# Nanobody substitutions at the surface of an HPt domain

The target is a histidine-containing phosphotransfer (HPt) domain-containing protein from Pseudodesulfovibrio indicus.

Target sequence: MTDQFNPSAPGEGASGFDADAAREDMGLSDEEFALLAGRAREEIAARLEAVRQGFRESDLPGVALNSHTIKSVAASLGAEGVRRVAERLELCAREGDADRCSRHLPSMEGEAGWLLKVLGRL

Starting nanobody, numbered sequentially along the chain: QVQLQESGGGLVQAGGSLRLSCAASGNTDDTVLMGWYRQAPGKEREFVAAIFRNGSAIYADSVKGRFTISRDNAKNTVYLQMNSLKPEDTAVYYCASGFGLYWGQGTQVTVSS

Predicted starting complex, target first:
Amino acid sequence: MTDQFNPSAPGEGASGFDADAAREDMGLSDEEFALLAGRAREEIAARLEAVRQGFRESDLPGVALNSHTIKSVAASLGAEGVRRVAERLELCAREGDADRCSRHLPSMEGEAGWLLKVLGRL
Amino acid sequence: QVQLQESGGGLVQAGGSLRLSCAASGNTDDTVLMGWYRQAPGKEREFVAAIFRNGSAIYADSVKGRFTISRDNAKNTVYLQMNSLKPEDTAVYYCASGFGLYWGQGTQVTVSS
Repeated sequence: MTDQFNPSAPGEGASGFDADAAREDMGLSDEEFALLAGRAREEIAARLEAVRQGFRESDLPGVALNSHTIKSVAASLGAEGVRRVAERLELCAREGDADRCSRHLPSMEGEAGWLLKVLGRL
Repeated sequence: QVQLQESGGGLVQAGGSLRLSCAASGNTDDTVLMGWYRQAPGKEREFVAAIFRNGSAIYADSVKGRFTISRDNAKNTVYLQMNSLKPEDTAVYYCASGFGLYWGQGTQVTVSS
């Protein structure tokens, strides 16, 4: 059983996320995928806000935990762009390098923001 | 990395109930989204149900009202309560993390008429 998503095909957005391909790879109907997309959107949005708050409070463990959650949801969707930036942020937060972490936040905002828009149109 | 171990499968008469369990071990931070798929003989694997860590659940139409997915985050375990079982529910049931990032080995459910 090889259920790994193919790397993102070209499509709308910087990451190349292809919602139709993701739905087919997951084996979901349109209705099932729309429900999943809505729940994933809520989770990513909540975790992204928690990442922002973690930076404001200098809570790098919290940044790492919430970035990991975003990474996991993005990986499930095949949203490789978001997965990569979330992984970078998670790792630098675990290393305790606050300056490097803050430099990754704009990329996370961009990639996650785009994904949230795509998921919101389903 | 997450290891998934299913249990609770078996033989049951139509109308009966079974409860499947999926214990996750390893890096359980990767269990934000857990679920069940099933594969009947000669068919493609199909989605059954999924649950987020916060308890929000999604079900395939074919099982709504009969199956309930739940989780115990303290035990890192996800459950599938299957009621009003039908012969067409006969399949190998697979636990999955992240819709297939990690798979269990599967547990057989056989529903006899």

All structures and binding changes described here come from computational evaluation of predicted interfaces, and none is measured.

## CDR3 and the CDR2 contact with target Leu35 and Leu36

The first mutant, Leu101Val in CDR3, leaves predicted binding about the same. Leucine rests against target Ala75, whereas the shorter valine finds no steady partner, so that contact appears to contribute little. The starting design remains the incumbent, the best design so far and the parent of the next mutant.

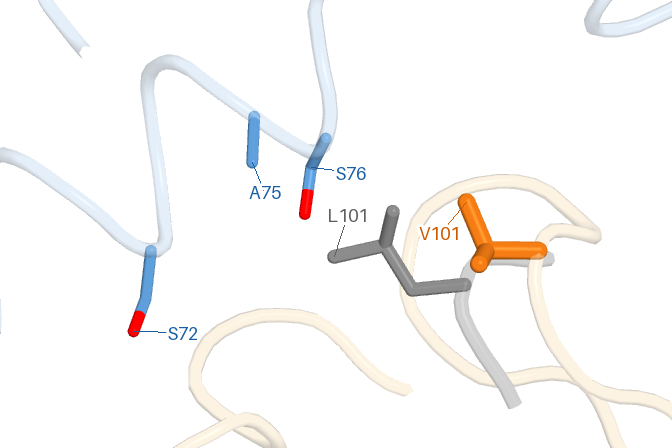
Leu101Val near target Ser72, Ala75 and Ser76, with the old side chain in gray, the new one in orange and target residues in blue. Throughout, dashed lines are the polar contacts of just the one model drawn; the text follows the consensus of the predictions, so the two can differ.

Ile58Ala, in CDR2, is computed to be unfavorable. Isoleucine lies against target Leu35 and Leu36, and a methyl group would probably leave this nonpolar patch poorly covered. The mutant has no reliably modelled pose, however, so its contacts are unknown.

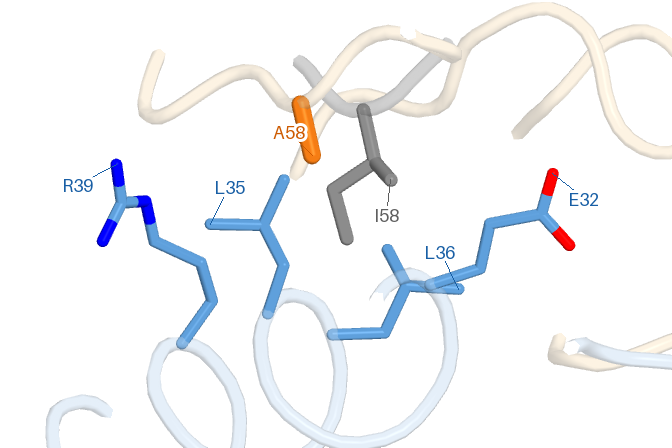
Ile58Ala with target Glu32, Leu35, Leu36 and Arg39.

With Ile58Met, predicted binding is also weaker, and the pose is again uncertain. Methionine is hydrophobic but flexible and unbranched, which suggests that the two target leucines suit the compact shape of isoleucine. Ile58 stays.

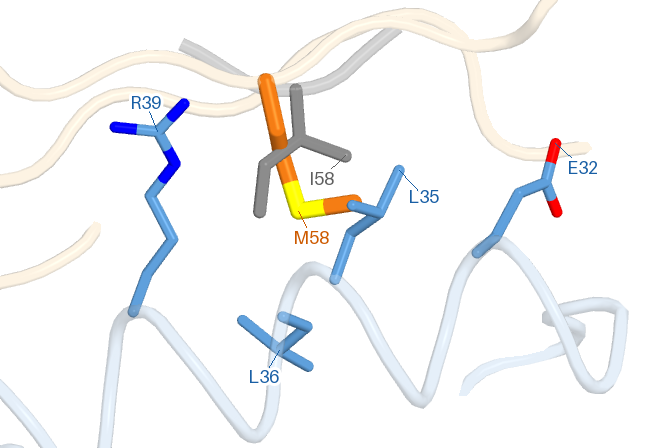
Ile58Met beside target Glu32, Leu35, Leu36 and Arg39.

## CDR1 and the target helix bearing Ser72

Val32Tyr, in CDR1, makes predicted binding stronger. Valine contacts only target Ser72. Tyrosine keeps that contact, extends to target Val73 and Glu43, and forms a hydrogen bond with Glu43. A ring ending in a hydroxyl plausibly suits a site where nonpolar surface adjoins a carboxylate. Although binder Phe52 loses contact with target Ala40, this mutant becomes the incumbent.

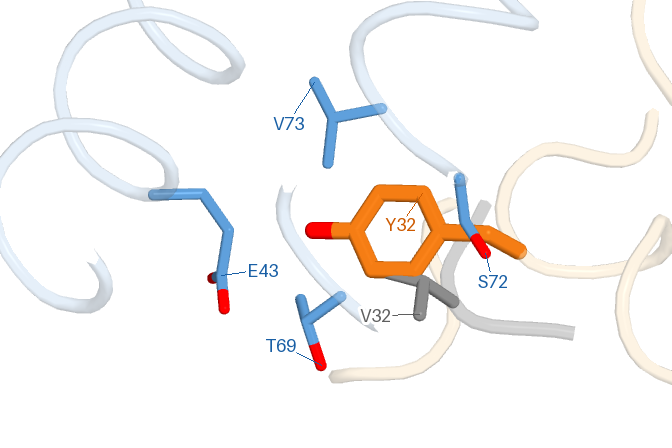
Val32Tyr among target Glu43, Thr69, Ser72 and Val73.

Predicted binding is weaker with Thr28Ile, also in CDR1. Neither threonine nor isoleucine holds a steady contact with the target, so the contacts do not explain the loss. The incumbent is unchanged.

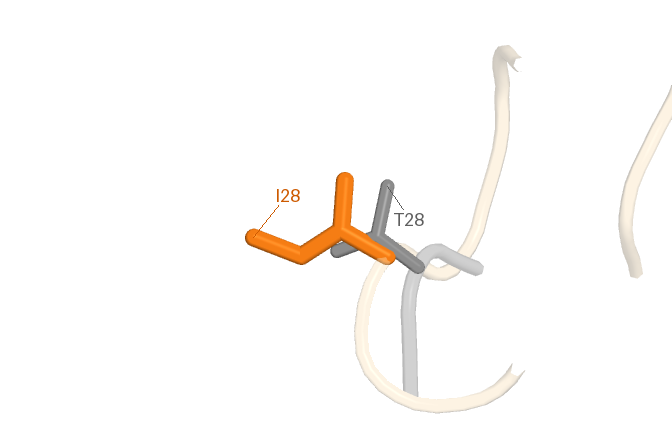
Thr28Ile, with the old binder superimposed on the new pose and no target residue near enough to draw.

Combining Asp29Tyr in CDR1 with Phe52Leu in CDR2 has little effect on predicted binding. Asp29 contacts target His68, while tyrosine adds Lys71 and a backbone hydrogen bond to target Ser72. Leu52 keeps the phenylalanine's contact with target Arg39 and also meets Leu36. The added contacts bring no net benefit, and the pair is not carried forward.

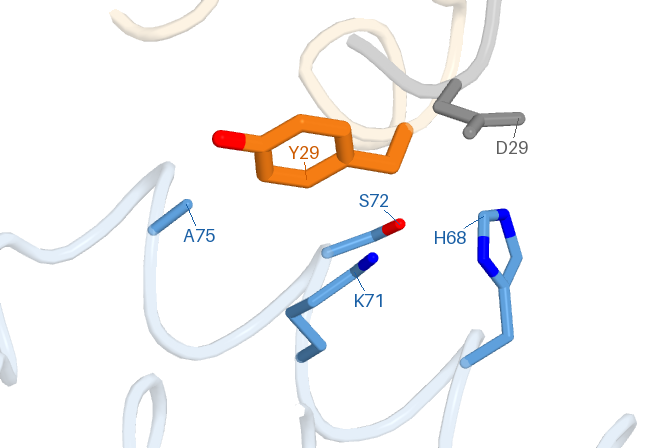
Asp29Tyr with target His68, Lys71, Ser72 and Ala75.

## CDR3 near target Met26 and CDR2 near target Arg39

Phe99Gly, in CDR3, is computed to be favorable. In the starting design Phe99 lies against target Met26, Leu28 and Leu36, but in the incumbent it only grazes Ser76. Glycine comes lightly against target Asp25, Met26 and Ser76, and binder Phe52 regains target Ala40. Removing a bulky ring that is no longer well used may let the loop settle more easily. Gly99 joins Tyr32 in the incumbent.

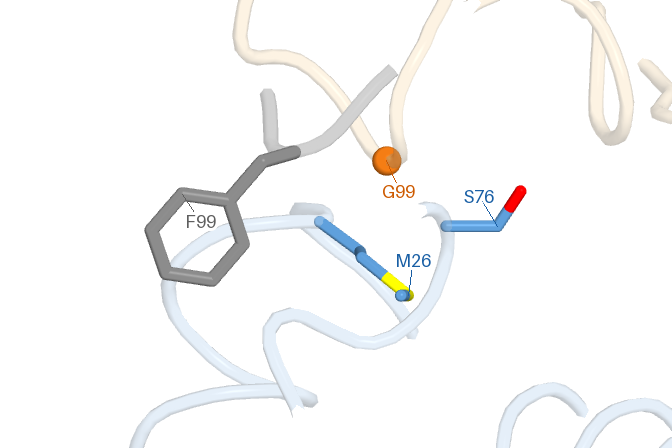
Phe99Gly near target Met26 and Ser76, with the old binder superimposed on the new pose.

Ser56Ala, in CDR2, is computed to be about neutral and is not kept. Both small side chains lean against target Arg39, so the serine hydroxyl appears dispensable.

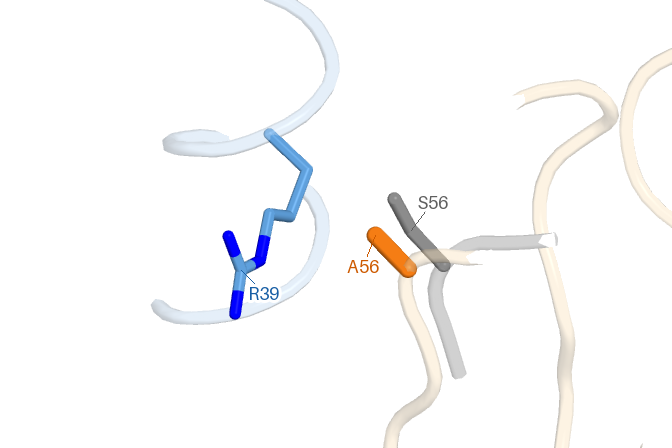
Ser56Ala next to target Arg39.

Predicted binding is far weaker when Asp29Asn and Gly99Asp are made together. In the incumbent, Asp29 forms a salt bridge with target Lys71; neutral asparagine loses it and only brushes target His68 and Ser72. Asp99 trades glycine's light contacts with target Asp25 and Met26 for one with Ala75, staying near Ser76, and binder Ser56 leaves target Arg39. The lost ion pair could be responsible, as could a carboxylate introduced near an acidic and nonpolar stretch of the target. The mutant cannot separate these causes and is discarded.

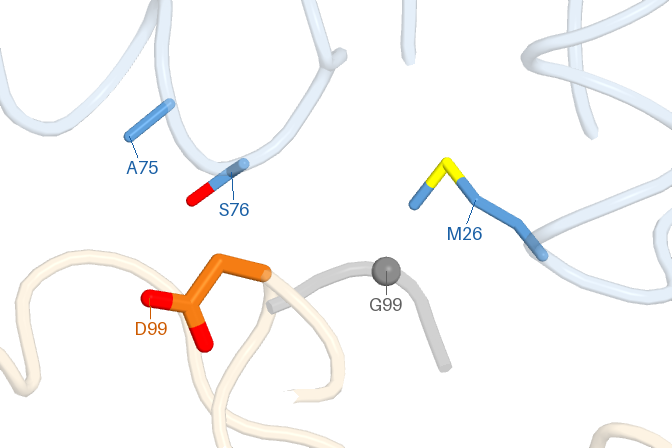
Gly99Asp with target Met26, Ala75 and Ser76.

Phe52Tyr produces no clear change in predicted binding. Phenylalanine covers target Leu36, Arg39 and Ala40. Tyrosine retains the first two and gains a hydrogen bond to the Leu36 backbone, but gives up Ala40. The gain and loss may offset each other, and Phe52 remains.

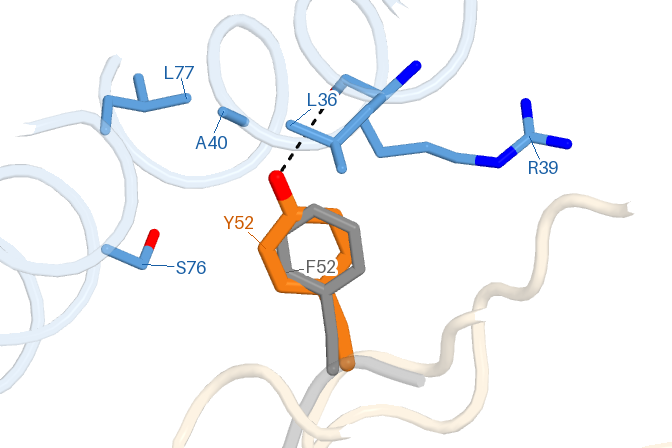
Phe52Tyr among target Leu36, Arg39, Ala40, Ser76 and Leu77.

Ile58Glu is computed to be strongly unfavorable. Glutamate still lies against target Leu35 and Leu36 and adds a salt bridge with Arg39, while binder Ala50 gains a contact with target Leu36 and binder Leu33 loses one. The cost of stripping water from a charged group beside two leucines probably outweighs the new ion pair. As with alanine and methionine, the result points to a preference for isoleucine's branched hydrocarbon, which is retained.

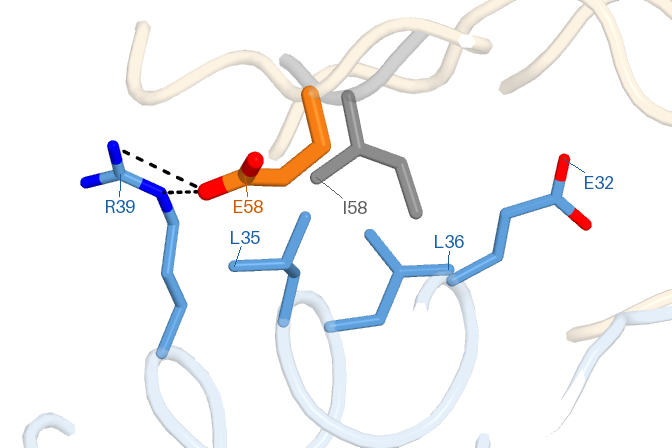
Ile58Glu with target Glu32, Leu35, Leu36 and Arg39.

Thr28Ile paired with Gly98Met in CDR3 gives stronger predicted binding. Binder position 28 again has no steady target contact. Gly98 only skims target Ser76, whereas methionine reaches target Met26 and Leu28, and binder Leu101 picks up target Asp25. A flexible nonpolar chain is a reasonable match for this hydrophobic patch. Since Thr28Ile alone is computed to be unfavorable in an earlier background, Met98 is the likelier source of the gain, although it is never tested alone. Both substitutions enter the incumbent.

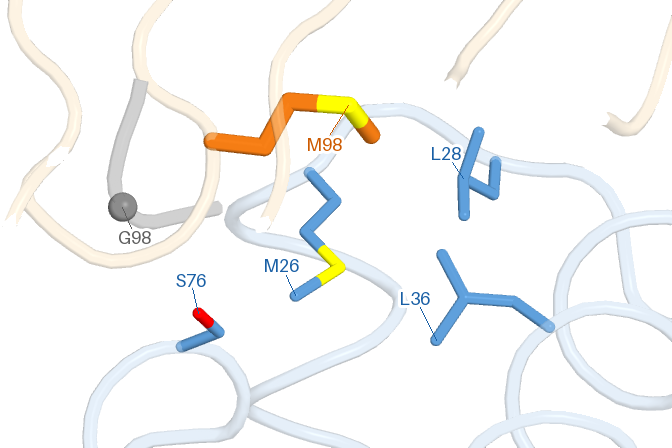
Gly98Met with target Met26, Leu28, Leu36 and Ser76.

## CDR2 and its neighbors along target Leu36 to Glu43

The CDR2 double mutant of Phe52Asp and Ala57Ile has weaker predicted binding. Aspartate keeps none of the ring's contacts with target Leu36, Arg39 and Ala40, while Ile57 preserves alanine's backbone hydrogen bond to Arg39. Elsewhere, binder Tyr32 loses its hydrogen bond to target Glu43. Binder Asp29 gains contact with target His68 and a backbone hydrogen bond to Ser72, and binder Ile58 reaches target Glu32. Lost nonpolar cover at position 52 is a plausible cause, but an effect of Ile57 cannot be excluded. Neither substitution is kept.

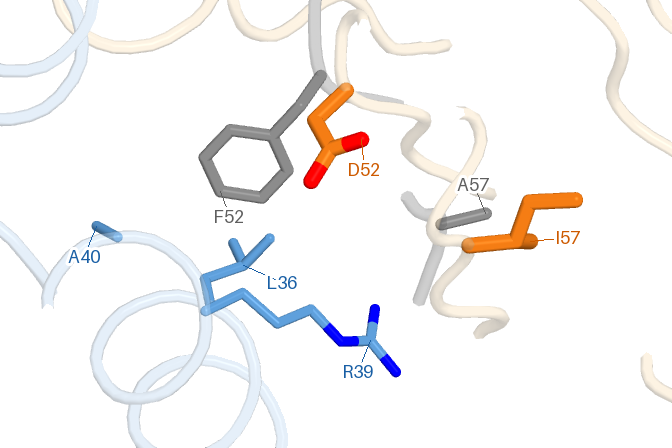
Phe52Asp and Ala57Ile near target Leu36, Arg39 and Ala40.

Ser56Ala, made in the current incumbent, again leaves predicted binding essentially unchanged. Alanine maintains the contact with target Arg39, and binder Leu101 loses target Asp25 without evident cost. Serine stays.

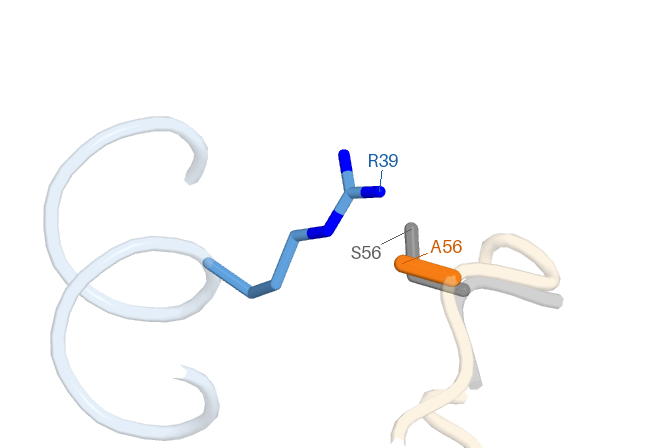
Ser56Ala beside target Arg39.

Arg53Trp together with Ser56Ala is likewise computed to be about neutral. Neither arginine nor tryptophan at CDR2 position 53 engages the target steadily, and Ala56 meets target Arg39 as serine does. The large ring apparently has nothing to rest on, and the incumbent stands.

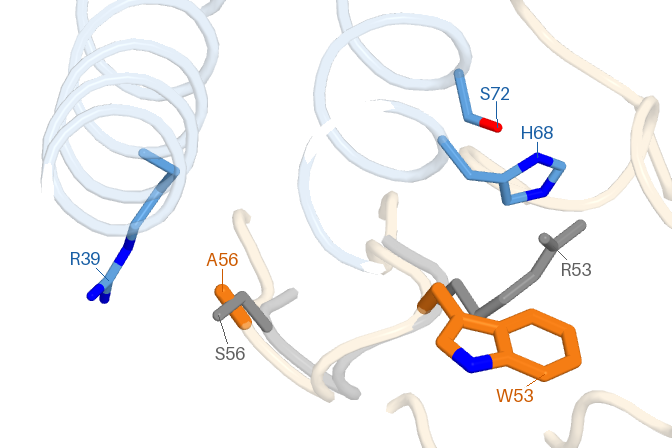
Arg53Trp and Ser56Ala with target Arg39, His68 and Ser72.

Predicted binding is stronger with Ala57Thr and Leu101Gly combined. Thr57 only grazes target Arg39, giving up alanine's backbone hydrogen bond, and Gly101 loses leucine's contact with target Asp25. Binder Tyr32, meanwhile, comes to lie against target Glu43. Because both substituted positions lose contacts, their own interactions do not explain the gain; a small adjustment of the loops is possible. The pair becomes part of the incumbent, with neither substitution individually credited.

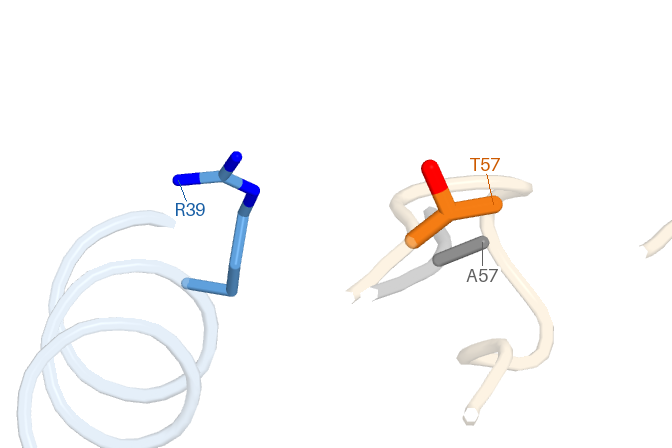
Ala57Thr next to target Arg39.

Tyr32Ser with Asn54Met in CDR2 is computed to be unfavorable. Serine contacts target Ser72 and hydrogen-bonds to its backbone, but no longer reaches Val73 or Glu43. Met54 still lies against target Glu43, yet cannot supply the hydrogen bond that asparagine makes. The target carboxylate thus loses both of these donors, a likely reason for the result, though each substitution's share is unresolved. Tyr32 and Asn54 are retained.

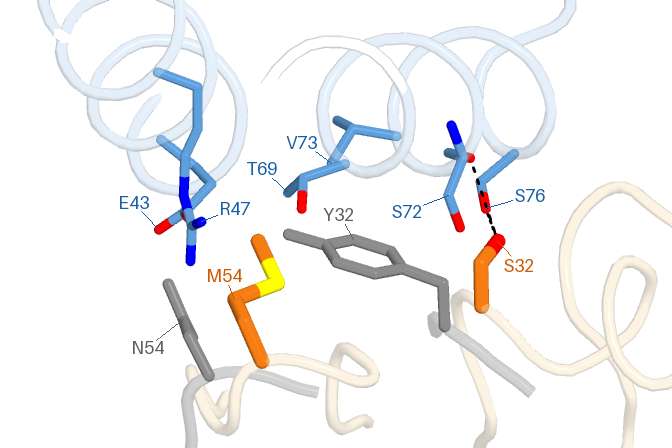
Tyr32Ser and Asn54Met among target Glu43, Arg47, Thr69, Ser72, Val73 and Ser76.

Phe52Leu on its own leaves predicted binding roughly level. Leucine keeps target Arg39 but loses Leu36 and Ala40, while binder Leu33 gains target Met26. Together with the tyrosine result, this suggests that position 52 accepts several sizeable, largely nonpolar side chains. The incumbent keeps phenylalanine.

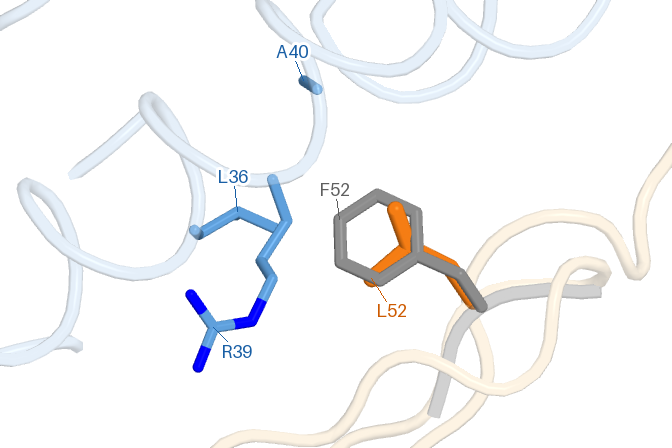
Phe52Leu with target Leu36, Arg39 and Ala40.

## The complete interface

The best design overall carries Thr28Ile, Val32Tyr, Ala57Thr, Gly98Met, Phe99Gly and Leu101Gly. Its predicted binding is far stronger than that of the starting nanobody, and its interface is modelled with confidence.

Final sequence: QVQLQESGGGLVQAGGSLRLSCAASGNIDDTYLMGWYRQAPGKEREFVAAIFRNGSTIYADSVKGRFTISRDNAKNTVYLQMNSLKPEDTAVYYCASMGGGYWGQGTQVTVSS

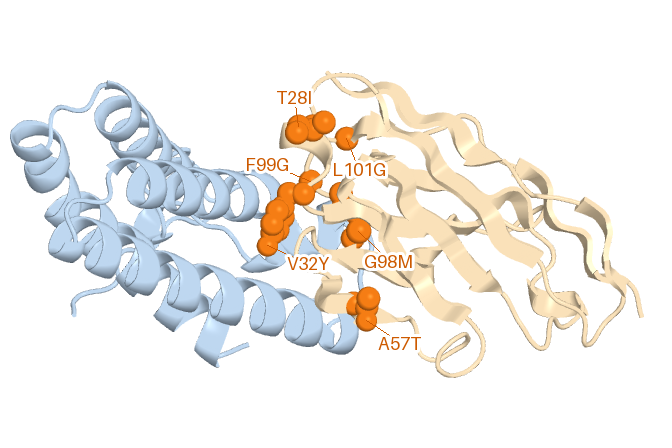
The final complex, with the target in pale blue, the binder in pale orange and side chains that differ from the start as orange spheres.

The predictions favor nonpolar cover for the target helix that bears Leu35, Leu36, Arg39 and Ala40. Binder position 58 prefers isoleucine to alanine, methionine or glutamate, while position 52 accommodates phenylalanine, tyrosine or leucine. A small residue at 56 suffices against target Arg39. At target Glu43 the predictions favor hydrogen-bond donors, supplied by binder Asn54 and by Tyr32, whose ring also spans target Ser72 and Val73.

Target Met26 and Leu28 appear to suit a hydrophobic side chain such as binder Met98, with glycine preferred to phenylalanine at the adjacent position 99. Binder Leu33 and the framework residues Tyr37 and Phe47 add contacts with target Leu36, Met26 and Leu28, respectively, and Asp29 hydrogen-bonds to target His68. The first three are never varied, nor is binder Asp61, which remains close to the like-charged target Glu31.

The predictions argue against placing an acid on the target's nonpolar patches. This is clearest at binder position 58, even with a salt bridge available, and is suggested by the double mutants involving 52 and 99. They also discourage removing both donors to target Glu43, and show no advantage for added bulk at binder position 53, which makes no steady contact with the target.